# Mutating a minibinder against UPF0145 protein BT_3410

Target, UPF0145 protein BT_3410: MLVTTTPIIEGKRIVKYYGIVSGETIIGANVFRDLFASIRDIVGGRSGAYEEVLRMAKDTALQEMQAQAAKLGANAVIGVDLDYETVGGSGSMLMVTANGTAVTIED

Starting binder: GYEEDERAIQIIVEAIKSGDPKFMRRVSRELLEQGFTKYELFVFSVIASDNVYEENGGPSPELKENAARFWRILKRVIKEFQ

Backbone model:
């Protein structure tokens, strides 16, 4: 499955559009609080723990998006966008969303 | 480290409580200038919003709007900074 942020792929022809596909990952504030507490004893440096959690969330959202595209019979997802939003009622959460357009491409 | 992260979270708490878009923009820019990554600031913003709600005894419509405003301003400033 080819995944790209561009609206077209140079040298390929789009022969079918399947519509919007997406994937999401939600992380509660409690996860980030636990990470923050775990770095309490780190002196003078930055932890990569926040970035690692967000990278894993991004990868999961992208995999879910690609799975939707594959079920539709697509071989590519174009116009891919990653978005980070806060969500929640009584507690805050972070949602990482991958969105794109599922297509079939040919030479 | 921990102390710098805690200070950044507290400044964001104060910005959210203020409701002031100019202060929110200044905080966002200053934290980026200090070298915090966009990912750190996303995480700190979620923690700060939750702290604001906890201090209040729960979310209120005003505090929810303030947190949402800070989030929108932060994302805008990040785009401009890059």
């Amino acid at each position: 499955m080819l995944v790209t942020t561009t609206p077209i792929i140079e040298g390929k022809r789009i022969v079918k559009y399947y519509g919007i596909v997406s994937g999401e990952t939600i992380i509660g504030a409690n996860v980030f609080r636990d990470l923050f507490a775990s770095i309490r004893d780190i002196v003078g440096g930055r932890s990569g723990a926040y970035e690692e959690v967000l990278r894993m969330a991004k990868d999961t959202a992208l995999q879910e998006m690609q799975a939707q595209a594959a079920k539709l019979g697509a071989n590519a997802v174009i116009g891919v966008d990653l978005d980070y939003e806060t969500v929640g009622g009584s507690g805050s959460m972070l949602m990482v969303t991958a969105n794109g357009t599922a297509v079939t491409i040919e030479d | 480290g921990y102390e710098e992260d805690e200070r950044a979270i507290q400044i964001i708490v104060e910005a959210i409580k203020s409701g002031d878009p100019k202060f929110m923009r200044r905080v966002s820019r200053e934290l980026l200038e200090q070298g915090f990554t966009k990912y750190e600031l996303f995480v700190f913003s979620v923690i700060a919003s939750d702290n604001v709600y906890e201090e209040n005894g729960g979310p209120s419509p005003e505090l929810k709007e303030n947190a949402a405003r800070f989030w929108r301003i932060l994302k805008r400033v990040i785009k401009e900074f890059q």

All structures here are modeled, so read every effect on binding as a prediction rather than a measurement.

## Design 1: I9F and K75N

Q: With the starting binder as the parent, what do I9F and K75N do?

A: They are expected to reduce affinity, so the parent stays. Binder I9 rests against target F36, while binder K75 forms salt bridges with target D83 and E85 and a hydrogen bond to the Y84 backbone. The mutant cannot be placed reliably, perhaps because neutral asparagine cannot replace those charge pairs.

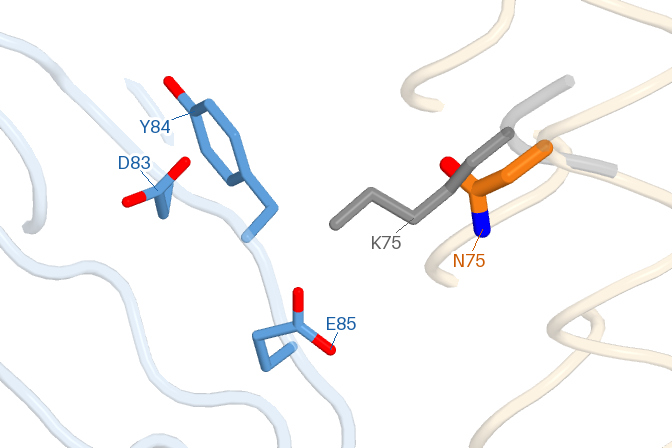
K75N with target D83, Y84 and E85, showing the old side chain in gray, the new in orange and target residues in blue. Throughout, dashed lines are the polar contacts of just the one model drawn; a bond that most other predictions lack is treated as absent in the text.

## Design 2: Y39F and K75D

Q: What happens with Y39F and K75D?

A: The pair is computed to be unfavorable and is dropped. Binder Y39, which lies against target E51, L54 and Y84, loses its hydroxyl. No dependable complex emerges, but aspartate at binder position 75 would plausibly repel target D83 and E85.

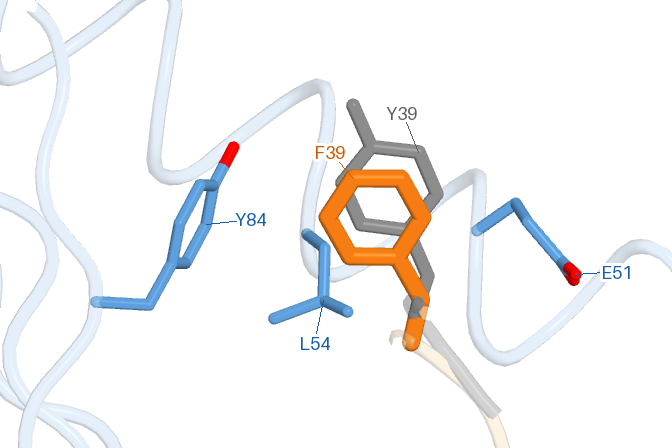
Y39F with target E51, L54 and Y84.

## Design 3: E6D and I9M

Q: How do E6D and I9M affect binding?

A: Predicted affinity is essentially unchanged, and the parent is retained. Both positions face target F36. The shorter binder D6 only grazes that ring, while M9 preserves the hydrophobic contact that isoleucine makes.

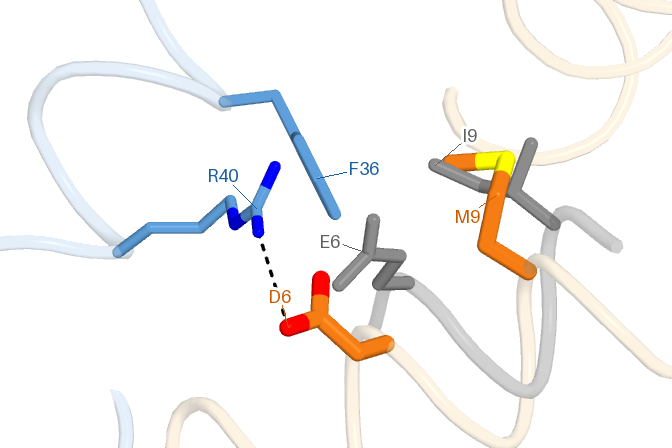
I9M and E6D with target F36 and R40.

## Design 4: E6W and Y53E

Q: What comes of E6W with Y53E?

A: This design is predicted to bind more tightly and becomes the parent. Binder W6 keeps the contact with target F36, where an aromatic ring may be a better partner than glutamate. Binder Y53 only brushes target S92, whereas E53 settles against S90. Binder D5 also gains a hydrogen bond to target Y50. Either mutation could be responsible.

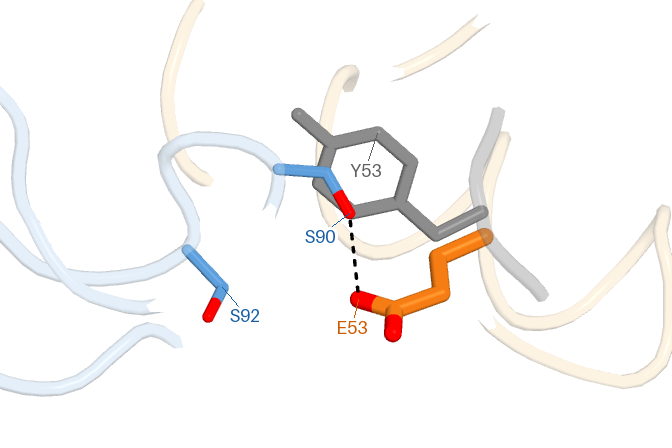
Y53E with target S90 and S92.

## Design 5: I47F and K64E

Q: How does the binder respond to I47F and K64E?

A: The mutations are expected to enhance affinity, and both carry forward. Binder I47 touches target F32, while the larger F47 lies against R33 and F36. Binder position 64 contacts target G89 and S90 with either charge. The ring may cover the target helix better, though its effect is not isolated, and binder D50, N51 and E54 each give up an interaction with target R33.

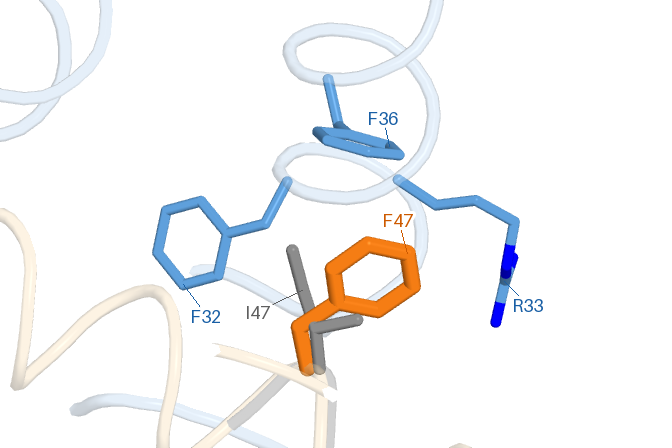
I47F with target F32, R33 and F36.

## Design 6: V46Y and A67F

Q: What is the effect of V46Y and A67F?

A: They are computed to be strongly unfavorable and are discarded. Binder V46 nestles among target A29, F32, S92, M93 and L94. Tyrosine hydrogen-bonds to the M93 backbone but loses the packing against S92 and M93. Binder A67 skims target S90, whereas F67 meets T86. The added bulk may shift the binder, since its Y2 and D5 also lose contacts.

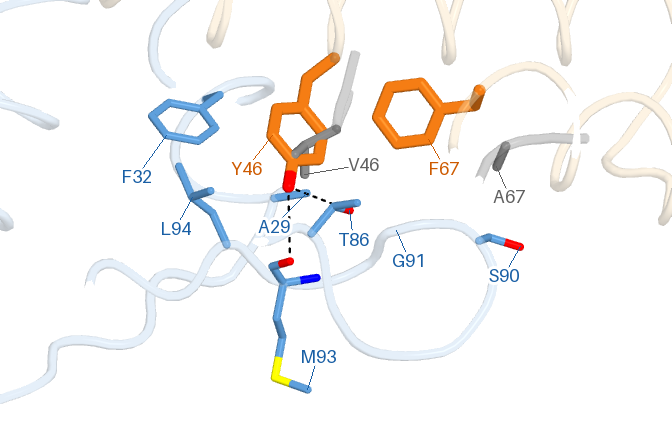
V46Y and A67F with target A29, F32, T86, M93 and L94.

## Design 7: Y2W and E40Y

Q: Where do Y2W and E40Y lead?

A: The design is predicted to bind far more weakly, so the parent stands. Binder Y2 touches target F36, I39 and R40 and makes a backbone hydrogen bond with I42; W2 keeps only R40. Binder Y40 lies against target R46 and E51 but lacks glutamate's salt bridge to R46. Binder G1 also loses its backbone bond to target G45. A loosened N-terminus and the missing charge could both contribute.

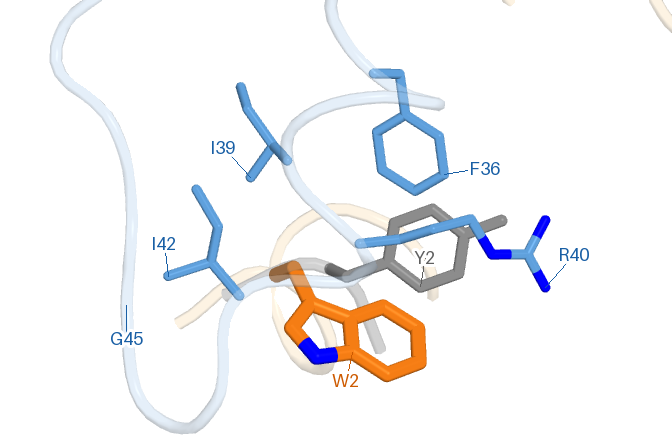
Y2W with target F36, I39, R40, I42 and G45.

## Design 8: Y39V and V43M

Q: What about Y39V together with V43M?

A: These are expected to reduce affinity, and neither is kept. Valine at binder position 39 retains target E51 and L54 but trades Y84 for Y50. Methionine at 43 keeps target F32, Y50 and L54 and adds V53. Losing the aromatic contact with Y84 may outweigh that extra reach.

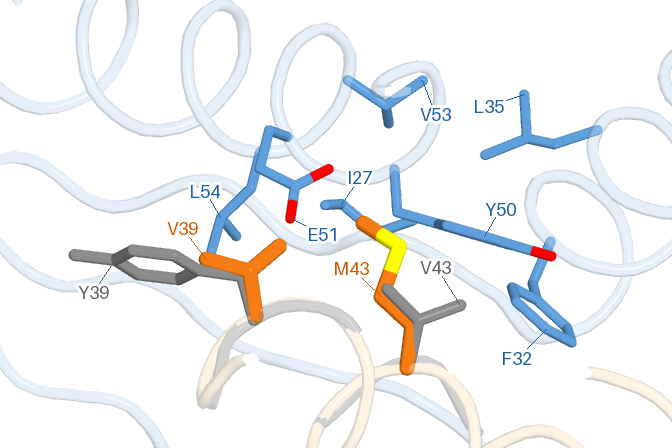
V43M and Y39V with target F32, Y50, E51, V53 and L54.

## Design 9: Y39I and V46R

Q: How do Y39I and V46R fare?

A: The combination is computed to be highly unfavorable and is set aside. The model gives no trustworthy binding arrangement. Arginine probably fits poorly in the largely nonpolar site around binder V46, and isoleucine removes the ring that meets target Y84.

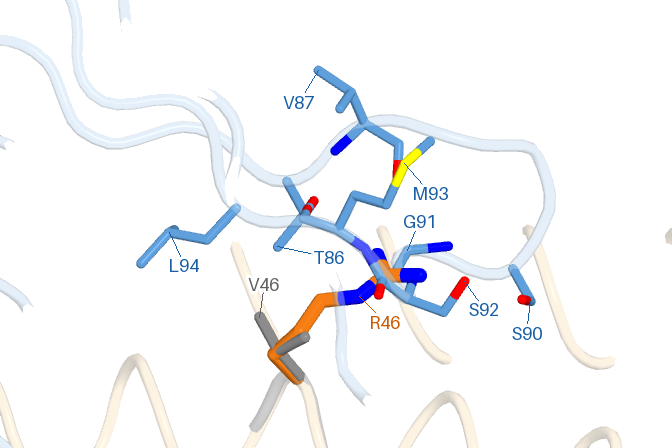
V46R laid onto the parent's pose, with target T86, S92, M93 and L94.

## Design 10: D5E and F47I

Q: What follows from D5E and the reversion F47I?

A: The binder is predicted to bind more weakly, leaving the parent in place. Binder D5 touches target F36, pairs with R46 and hydrogen-bonds to Y50; the longer E5 makes only glancing contacts, suggesting that length matters. Binder I47 returns to target F32, leaving R33 and F36. This fits a preference for F47 without proving it.

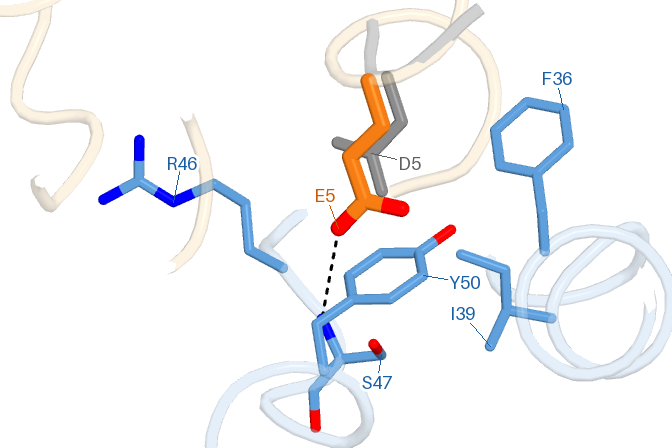
D5E with target F36, I39, R46, S47 and Y50.

## Design 11: D5W and E53T

Q: What do D5W and E53T do?

A: They are expected to reduce affinity sharply and are not adopted. Tryptophan removes the small acid that engages target R46 and Y50, and threonine may be too short to keep binder E53's hydrogen bond to target S90. Both explanations are tentative because the mutant's placement is uncertain.

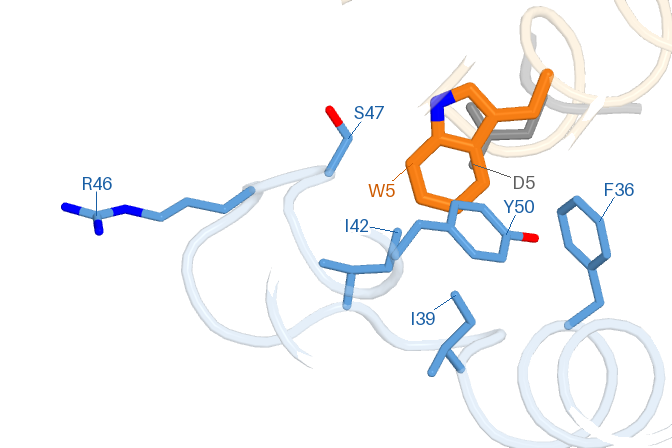
D5W with target F36, I39, R46 and Y50.

## Design 12: E40V and E53H

Q: What is the outcome of E40V and E53H?

A: This design is predicted to bind much more weakly, and the parent remains. Valine cannot form binder E40's salt bridge with target R46, and histidine may disturb the hydrogen bond to target S90. Without a reliable complex, the cause stays unresolved.

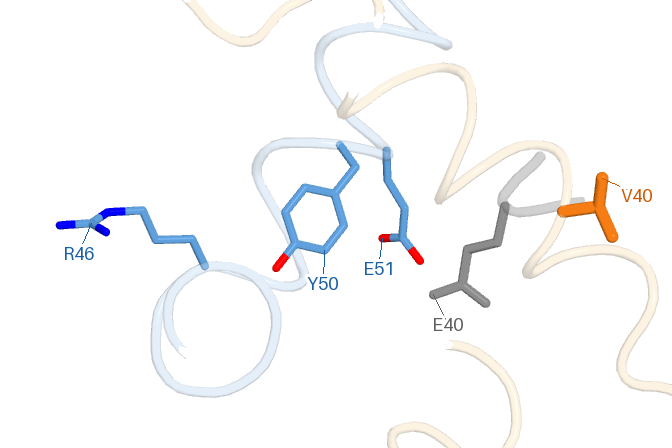
E40V with target R46, Y50 and E51.

## Design 13: F42Y and N51E

Q: How do F42Y and N51E compare with the parent?

A: They are computed to be strongly favorable, making this the new parent. Binder Y42 rests on target Y84, as phenylalanine does. Binder N51 has no lasting contact in the previous parent, but glutamate there forms a salt bridge with target R33. Binder E54 regains its own bridge to R33, and F47 adds target F32. Surrounding the arginine with acids plausibly helps, although F42Y may share the credit.

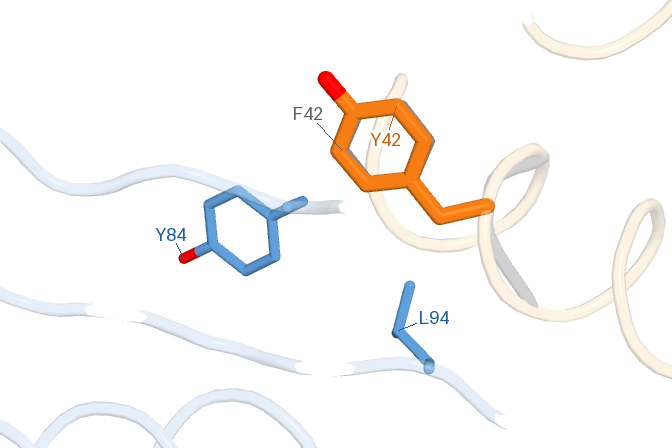
F42Y with target Y84 and L94.

## Design 14: E40R and E64D

Q: What happens with E40R and E64D?

A: The pair is expected to reduce affinity greatly and is dropped. Binder E40 lies against target R46 and the like-charged target E51. Arginine bridges to that glutamate and touches target Y50, yet binder G1 and Y2 lose their backbone bonds to the target. Binder D64 keeps target G89 and S90. A positive charge near target R46 may unsettle the loop holding the binder's N-terminus.

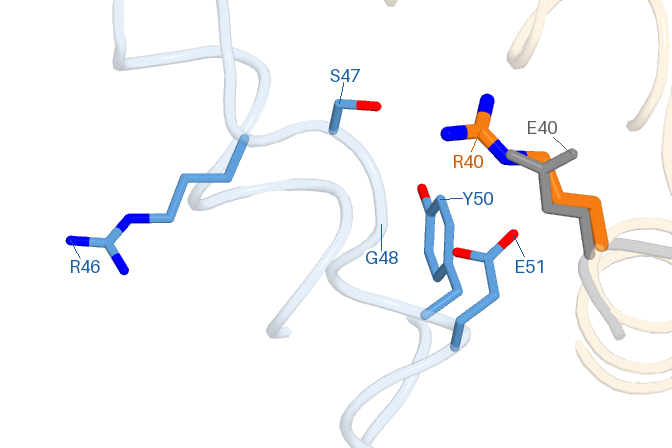
E40R with target R46, Y50 and E51.

## Design 15: E51A and E53I

Q: What results from E51A and E53I in the binder?

A: They are computed to be unfavorable, so the parent stays. Alanine removes the salt bridge to target R33, and binder E54 loses its bridge too. Binder I53 still touches target S90, but without glutamate's hydrogen bond. These polar losses probably explain the decline.

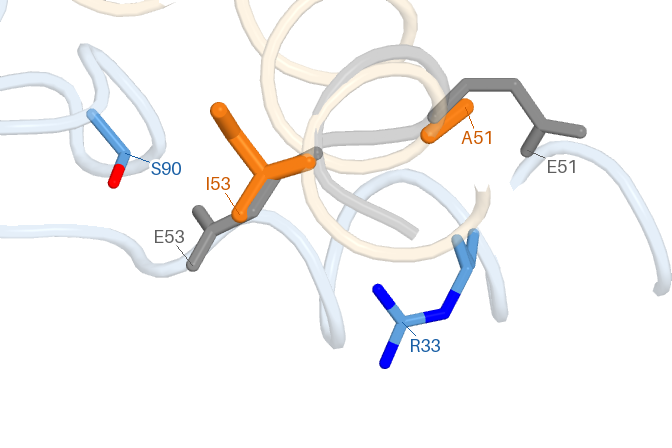
E53I and E51A with target R33 and S90.

## Design 16: V46Q and E51K

Q: How does the binder do with V46Q and E51K?

A: It is predicted to bind far more weakly, and neither mutation is kept. No convincing bound structure is found. Glutamine brings a polar group to valine's mostly hydrophobic site, and lysine would likely repel target R33 where glutamate attracts it.

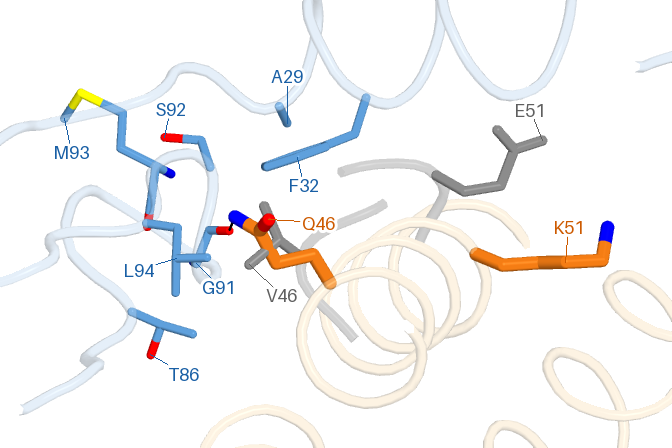
V46Q and E51K with target A29, F32, S92, M93 and L94.

## The final design

Design 13 is the best overall. It carries E6W, F42Y, I47F, N51E, Y53E and K64E, and is predicted to bind far more tightly than the starting binder.

Final sequence: GYEEDWRAIQIIVEAIKSGDPKFMRRVSRELLEQGFTKYELYVFSVFASDEVEEENGGPSPELEENAARFWRILKRVIKEFQ

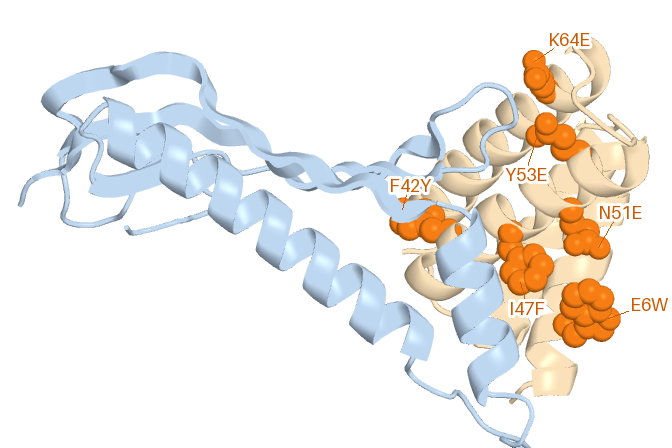
The final complex, with the target pale blue, the binder pale orange and side chains that differ from the start as orange spheres.

## What this target wants from a binder

The predictions favor a hydrophobic center with matched charges around it, though paired mutations leave each position's role an inference. In the center, they favor compact valine at binder position 46, aromatic W6 and F47 against target F36, and tyrosines at 39 and 42 against target Y84. Binder V43 covers target F32, Y50 and L54, while binder W71, never varied, lies across the target's strands.

Around the edge, they favor acids at binder positions 50, 51 and 54 for target R33, and lysine at 75 for target D83 and E85. Binder E40 sits beside target R46, binder D5 and E53 hydrogen-bond to target Y50 and S90 respectively, and binder G1 and Y2 hold a target loop through backbone bonds.

The predictions argue against bulky or polar residues at binder position 46, aliphatic residues at 39, larger side chains at 2 or 5, and removing or reversing the charges at 40, 51 and 75. A new hydrogen bond or salt bridge is no assurance of better predicted affinity when contacts elsewhere are lost.